# Mutations in a minibinder against bacterioferritin

The site on this Planctomycetia bacterioferritin poses a mixed chemical problem: aromatic and aliphatic side chains lie among glutamates and lysines, beside a polar loop. A binder must cover the nonpolar surface while accommodating the charges around it.

Target: MASQELLNLLNEILKHEWTGVAQYSQNSFIAEGVWREVFAEKFIGDAKESFGHAQLVGDKIVALGGVPVATRNEIKQSRDLQEVLQFSLEFESKAVEMYQQALELAEGNRPLVIFLEDILADEQEGVDEYTKLLRNSEGSAAGTKPSEKTA

Starting binder: GLMMDLLEAFRQIKAILENVDDVPEKAAKVRAVLGKFRKKIIAAAKKNPSYNEVLKKNDAEGGLLINTIEKGEDAKIDLQKWAFQIGLKIEAQ

Predicted complex (target, then binder):
């Protein structure tokens, strides 16, 4: 039997996922010029991933006897791609934090733990992707010049 | 300018990554695209030396990209990171 605390947290997670659908969709719309071609497909993919996670969490809330929310939080808009990428890192990091909290409340319910861990892994991949995108490689001693063997 | 050259390089590398499975062939083709783009950066730097900062950045980020490809670590290839970091440096000039 799912606690009300767990159901409330799952609904906060669902709200966050609905927010991701809107946030990443807007990112894909307002990206301009070269950045649109480089990033629009990634942002659309992230919006679709949030939608998929929302479907999974919403169905799970119903199975646990709750009522899934159809609301979202406010999104953060910026025309500065670097700000958008930083906001996306923060957004994905919050998702990781929320799924970790849900795992604590799901302790002892093995099927629910497996369910949450699968989504948590996807969220961590998102954090890793945005972290790497924002990382300054000039501060790394490991860089190798790609042109040494070509043109 | 250099932003359009970057976009063309991005398109070509993306197509190579999508259509070439053989790791040595994939790496050789990507190196050729990176080399061609590098020459365009050098040409721009001759006219405006501030573009040497773009050259430094491209050598670092391009090195990470090509090393990952040469190791056959397809899941770790991050073309968007290369394009973003180079484009950011171009725009700063």
């Amino acid at each position: 039997m799912a606690s009300q605390e767990l159901l409330n947290l799952l609904n906060e997670i669902l709200k966050h996922e609905w927010t991701g659908v809107a946030q990443y969709s807007q990112n894909s719309f307002i990206a301009e010029g070269v950045w649109r071609e480089v990033f629009a497909e990634k942002f659309i993919g992230d919006a679709k991933e949030s939608f998929g996670h929302a479907q999974l969490v919403g169905d799970k809330i119903v199975a646990l006897g709750g009522v899934p929310v159809a609301t979202r939080n406010e999104i953060k808009q910026s025309r500065d791609l670097q700000e958008v990428l930083q906001f996306s890192l923060e957004f994905e990091s919050k998702a990781v934090e929320m799924y970790q909290q849900a795992l604590e409340l799901a302790e002892g319910n093995r099927p629910l733990v497996i369910f949450l861990e699968d989504i948590l892994a996807d969220e961590q991949e998102g954090v890793d992707e945005y972290t790497k995108l924002l990382r300054n490689s000039e501060g790394s001693a490991a860089g190798t010049k790609p042109s040494e063997k070509t043109a | 300018g250099l932003m359009m050259d970057l976009l063309e390089a991005f398109r070509q590398i993306k197509a190579i990554l999508e259509n070439v499975d053989d790791v040595p062939e994939k790496a050789a083709k990507v190196r050729a695209v990176l080399g061609k783009f590098r020459k365009k950066i050098i040409a721009a730097a001759k006219k405006n030396p501030s573009y040497n900062e773009v050259l430094k950045k491209n050598d670092a980020e391009g090195g990470l990209l090509i090393n990952t490809i040469e190791k056959g670590e397809d899941a770790k290839i991050d073309l968007q990171k290369w394009a973003f970091q180079i484009g950011l440096k171009i725009e700063a000039q």

All structures and binding effects described here are computed, not measured. The starting minibinder meets the target mainly through helices 1 and 4, with helix 3 reaching the loop. Each step mutates the baseline, the best design so far.

## Step 1: F10M, Q80R and Q85L

With F10M, Q80R and Q85L, predicted affinity falls sharply. In the baseline binder, Phe10 (helix 1) touches target Val38, Gln80 (helix 4) touches target Val38 and Phe39, and Gln85 hydrogen-bonds to the backbone of target Leu133. Leucine cannot make that bond, and arginine brings charge to a nonpolar patch. However, the variant cannot be placed reliably, and no single mutation can be blamed. All three are discarded.

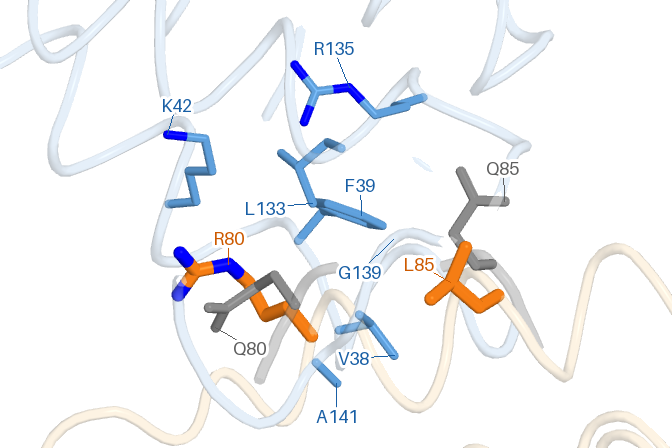
Q80R and Q85L near target Val38, Phe39 and Leu133, with old side chains gray, new ones orange and target residues blue. Dashes in these pictures mark polar contacts in a single prediction; the text follows the consensus of the predictions, so the two can differ.

## Step 2: R31I

R31I is predicted to be very harmful and is dropped. Binder Arg31, on helix 2, only grazes target Pro146, Lys149 and Thr150, and the variant's binding position is uncertain. Such faint contacts do not explain so large a loss.

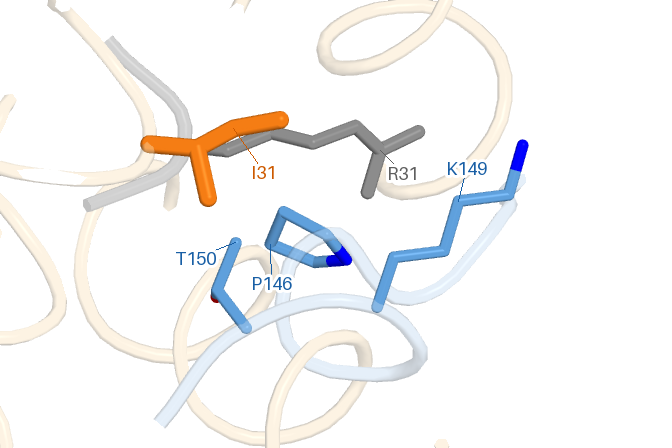
R31I, overlaid on the baseline pose, near target Pro146, Lys149 and Thr150.

## Step 3: F84P

The F84P variant is predicted to bind far more weakly, and is set aside. Binder Phe84, on helix 4, nestles among target Trp35, Phe39, Leu81, Gln82 and Leu85. No dependable complex emerges with proline, which probably both vacates this largely hydrophobic pocket and distorts the helix.

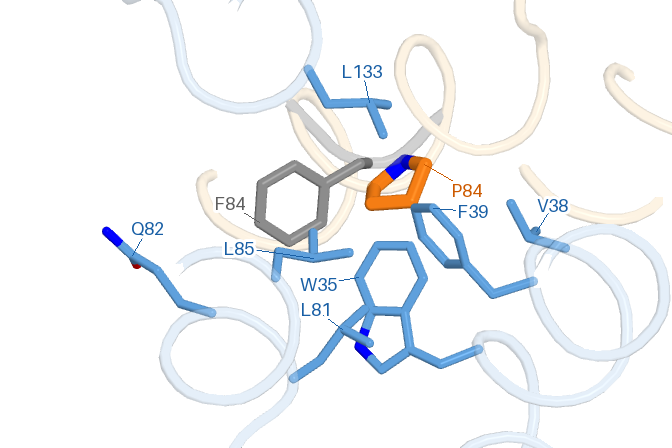
F84P, overlaid on the baseline pose, among target Trp35, Phe39, Leu81, Gln82 and Leu85.

## Step 4: R11A

R11A makes the modelled interaction much weaker. Binder Arg11, on helix 1, lies against target Glu37 and forms a salt bridge with it. Alanine has neither the reach nor the charge, which may be why the variant finds no convincing placement. Arginine stays.

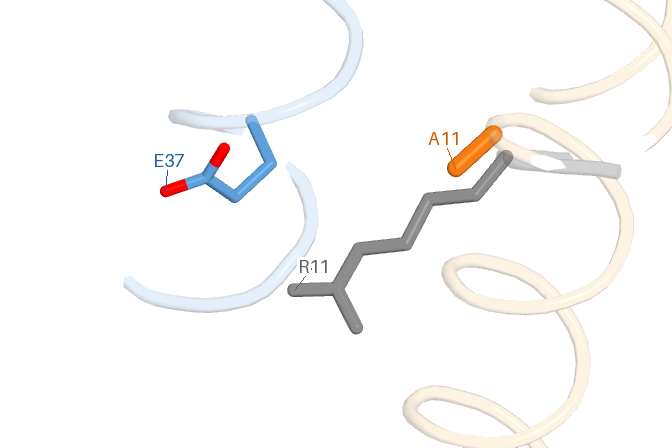
R11A beside target Glu37.

## Step 5: D78N

With D78N, predicted affinity rises greatly, giving a new baseline. Neither aspartate nor asparagine at this helix 4 position contacts the target consistently, but neighbouring binder Ile77 gains contact with target Glu129. Removing a negative charge may ease the approach to that glutamate, an indirect and tentative explanation.

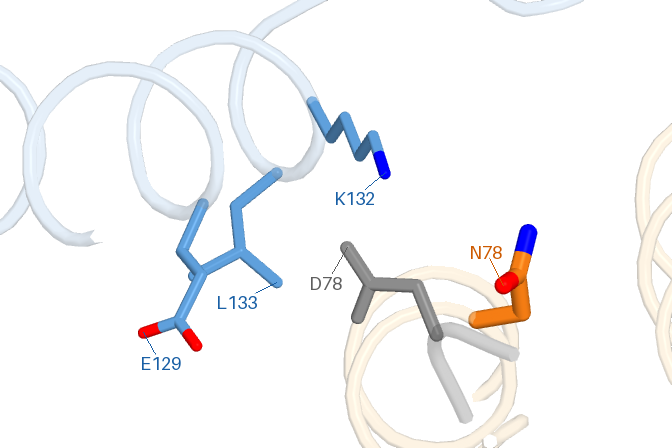
D78N with target Glu129, Lys132 and Leu133.

## Step 6: I66Q

I66Q is predicted to be harmless but brings no gain, so isoleucine stays. This helix 3 position has no lasting target contact with either side chain, consistent with its tolerance of a polar residue.

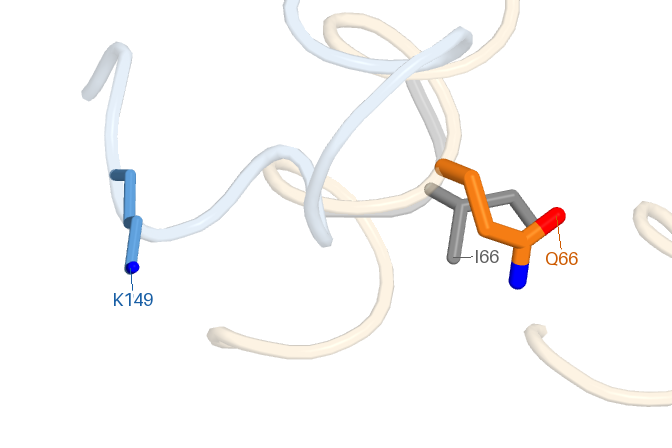
I66Q with target Lys149.

## Step 7: F10M, I66V and I77Y

The combination of F10M, I66V and I77Y underperforms badly in silico and is rejected. In the baseline binder, Phe10 touches target Glu37 and Val38, Ile66 makes no regular contact, and Ile77 rests against target Lys42, Glu129, Lys132 and Leu133. The variant has no trustworthy pose. Tyrosine may crowd its site, or methionine may replace the ring poorly; F10M also appears in step 1, but never alone.

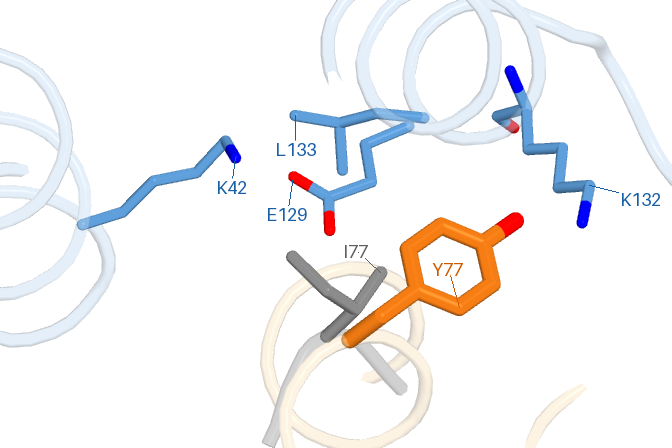
I77Y among target Lys42, Glu129, Lys132 and Leu133.

## Step 8: I77E

Predicted affinity drops steeply with I77E, which is not kept. The new glutamate forms a salt bridge with target Lys132, but sits against the like-charged target Glu129 and loses isoleucine's contacts with target Lys42 and Leu133. Binder Lys81 gains a hydrogen bond to the backbone of target Lys132, while binder Gln80 loses one to that of target Val38. Repulsion and lost nonpolar contact apparently outweigh the new ion pair.

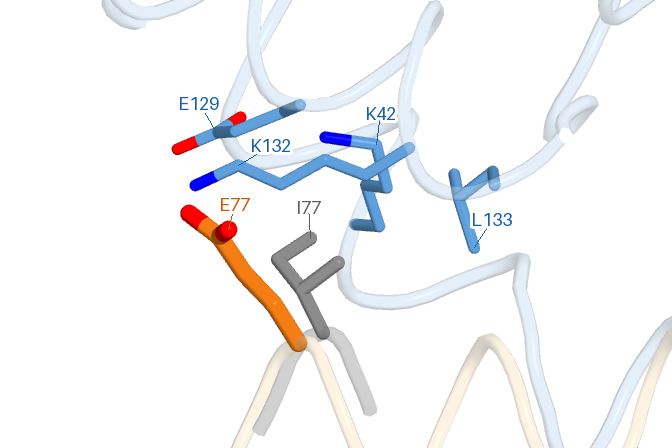
I77E among target Lys42, Glu129, Lys132 and Leu133.

## Step 9: Q80L

The Q80L variant is predicted to bind more tightly and becomes the baseline. Leucine gives up glutamine's hydrogen bond to the backbone of target Val38 but keeps its contacts with target Val38, Phe39 and Lys42. On helix 1, contact with target Glu37 passes from binder Phe10 to Arg11. A hydrophobic side chain probably suits the valine, the aromatic ring and the lysine's hydrocarbon stem better than an amide does.

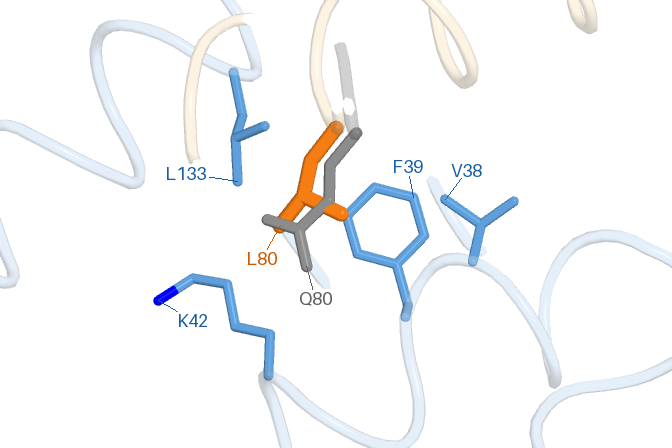
Q80L against target Val38, Phe39 and Lys42.

## Step 10: G63A

G63A leaves predicted affinity essentially unchanged and is not adopted. Neither residue at this helix 3 position engages the target consistently, so the added methyl group seems to have little effect.

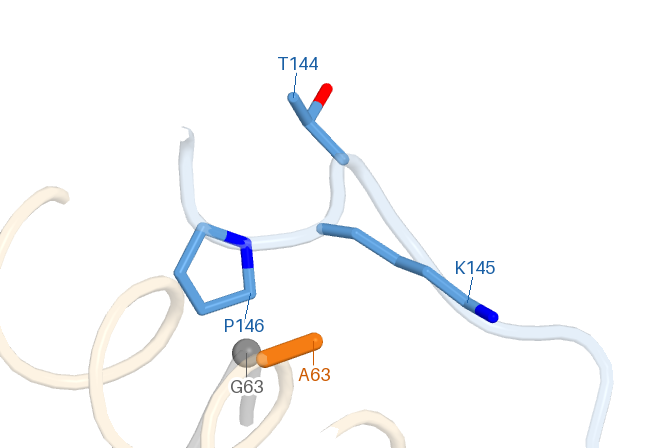
G63A with target Thr144, Lys145 and Pro146.

## Step 11: L7H, F84Y and E91M

The modelled interaction gets weaker with L7H, F84Y and E91M, and the baseline stands. On binder helix 1, Leu7 touches target Val34 and Glu37; histidine still touches Val34 and hydrogen-bonds to its backbone and to Glu37. Binder Tyr84 stays in the pocket and hydrogen-bonds to target Gln82, while binder Met91 leans on target Trp35, which glutamate only brushed.

Elsewhere, binder Met3 loses target Trp35, and binder Gln85 loses its bond to the backbone of target Leu133. The new hydrogen bonds may not repay the cost of burying polar groups, though the mutations' effects cannot be separated.

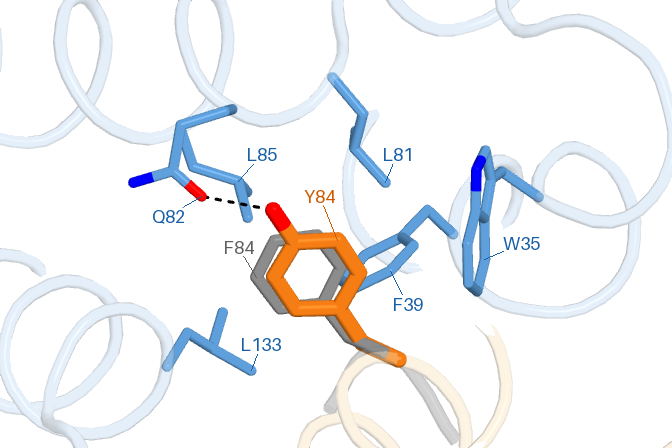
F84Y among target Trp35, Phe39, Leu81, Gln82 and Leu85.

## Step 12: F10S

F10S is predicted to be harmful, so phenylalanine remains. The ring covers target Val38, which serine scarcely reaches, and binder Arg11 also loses its close fit against target Glu37. A small polar residue probably leaves the valine poorly covered.

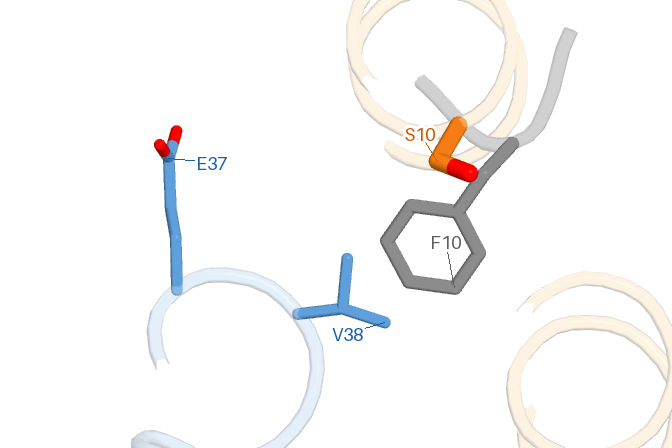
F10S near target Glu37 and Val38.

## Step 13: R31K

R31K performs on a par with the baseline in silico and is not retained. Here neither arginine nor lysine holds a target contact. Binder Met3 loses contact with target Trp35, at no evident cost.

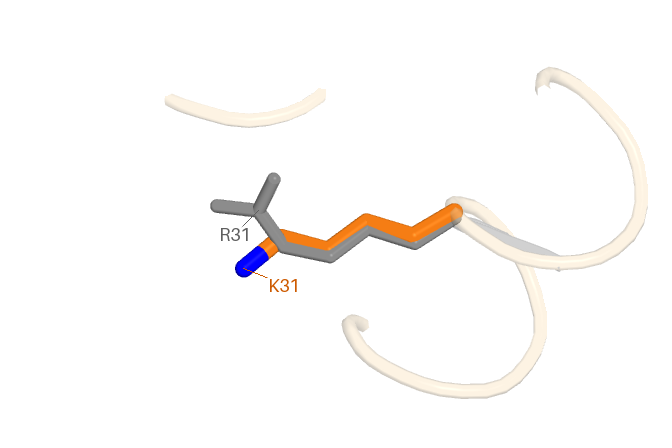
R31K, with the earlier binder overlaid on the new pose and no target residue near enough to draw.

## Step 14: K57Q, W82F and E91Q

Together, K57Q, W82F and E91Q outperform the baseline in silico and are carried forward. On binder helix 3, Gln57 keeps lysine's hydrogen bond to target Asn136 but loses its contact with target Glu138. Binder residue 82 has no persistent target contact before or after, and residue 91 still only skims target Trp35.

Binder Lys56, Ala60 and Gln85 gain contacts with target Glu138, Ser137 and Asn136, respectively. A closer fit to this loop may explain the improvement, but no individual mutation can be credited.

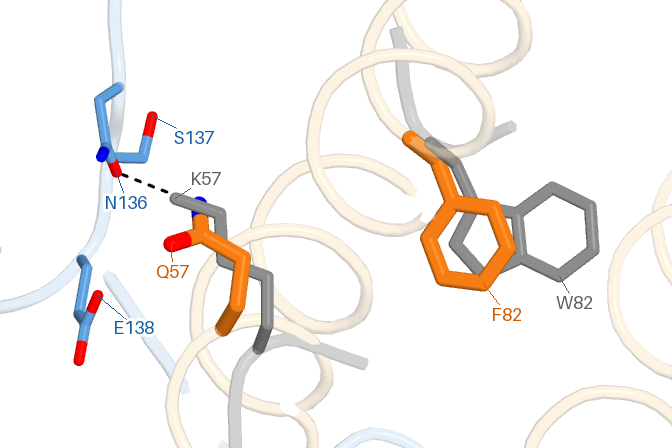
K57Q and W82F with target Asn136, Ser137 and Glu138.

## Step 15: R31M

With R31M, the modelled interaction is about as strong as before, and arginine is kept. In this baseline, binder Arg31 hydrogen-bonds to the backbone of target Pro146 and touches target Thr150 and the like-charged Lys149. Methionine touches these same residues and hydrogen-bonds through its backbone to Thr150. Relief of repulsion may offset the loss of arginine's bond. Lysine and methionine are thus tolerated where the β-branched isoleucine was not, although the baselines differ.

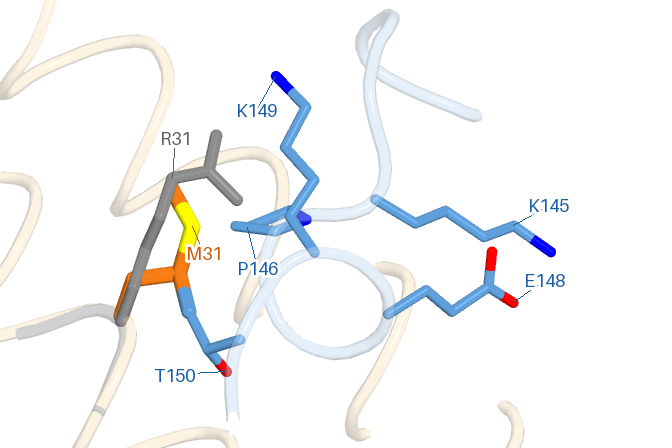
R31M near target Pro146, Lys149 and Thr150.

## The resulting design

The best design comes from step 14 and carries K57Q, D78N, Q80L, W82F and E91Q. It is predicted to bind far more tightly than the starting binder, with a confidently modelled interface.

Final binder: GLMMDLLEAFRQIKAILENVDDVPEKAAKVRAVLGKFRKKIIAAAKKNPSYNEVLKQNDAEGGLLINTIEKGEDAKINLLKFAFQIGLKIQAQ

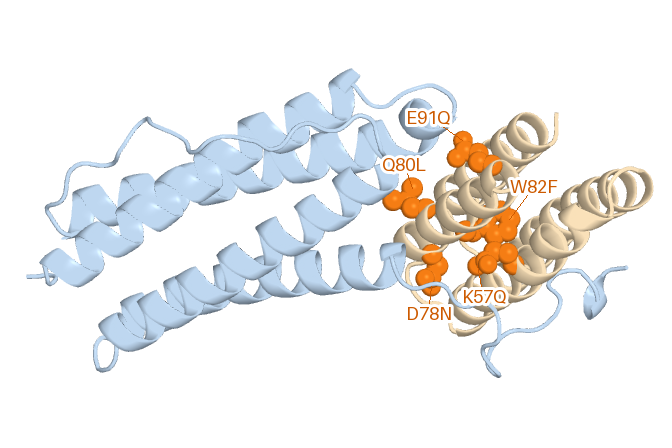
The final complex, with the target pale blue, the binder pale orange and the mutated side chains as orange spheres.

## What the target wants from a binder

The predictions favor a hydrophobic centre on the binder: Phe84 in the pocket lined by target Trp35, Phe39, Leu81 and Leu85, Leu80 and Phe10 over target Val38, and Ile77 against target Leu133 and the nearby lysines. Binder Met3 and Leu7 extend this cover to target Val34.

At the edge, they favor binder Arg11 paired with target Glu37, and neutral asparagine over aspartate at binder position 78. Binder Lys14 pairs with target Glu41, while binder Gln57, Lys81 and Gln85 hydrogen-bond in and beside the target's Arg135–Glu138 loop, though none is tested alone.

The binder residues to avoid, on these predictions, are proline at 84, glutamate at 77, serine at 10, alanine at 11 and isoleucine at 31. Added hydrogen bonds or salt bridges do not ensure higher predicted affinity where they displace nonpolar contact.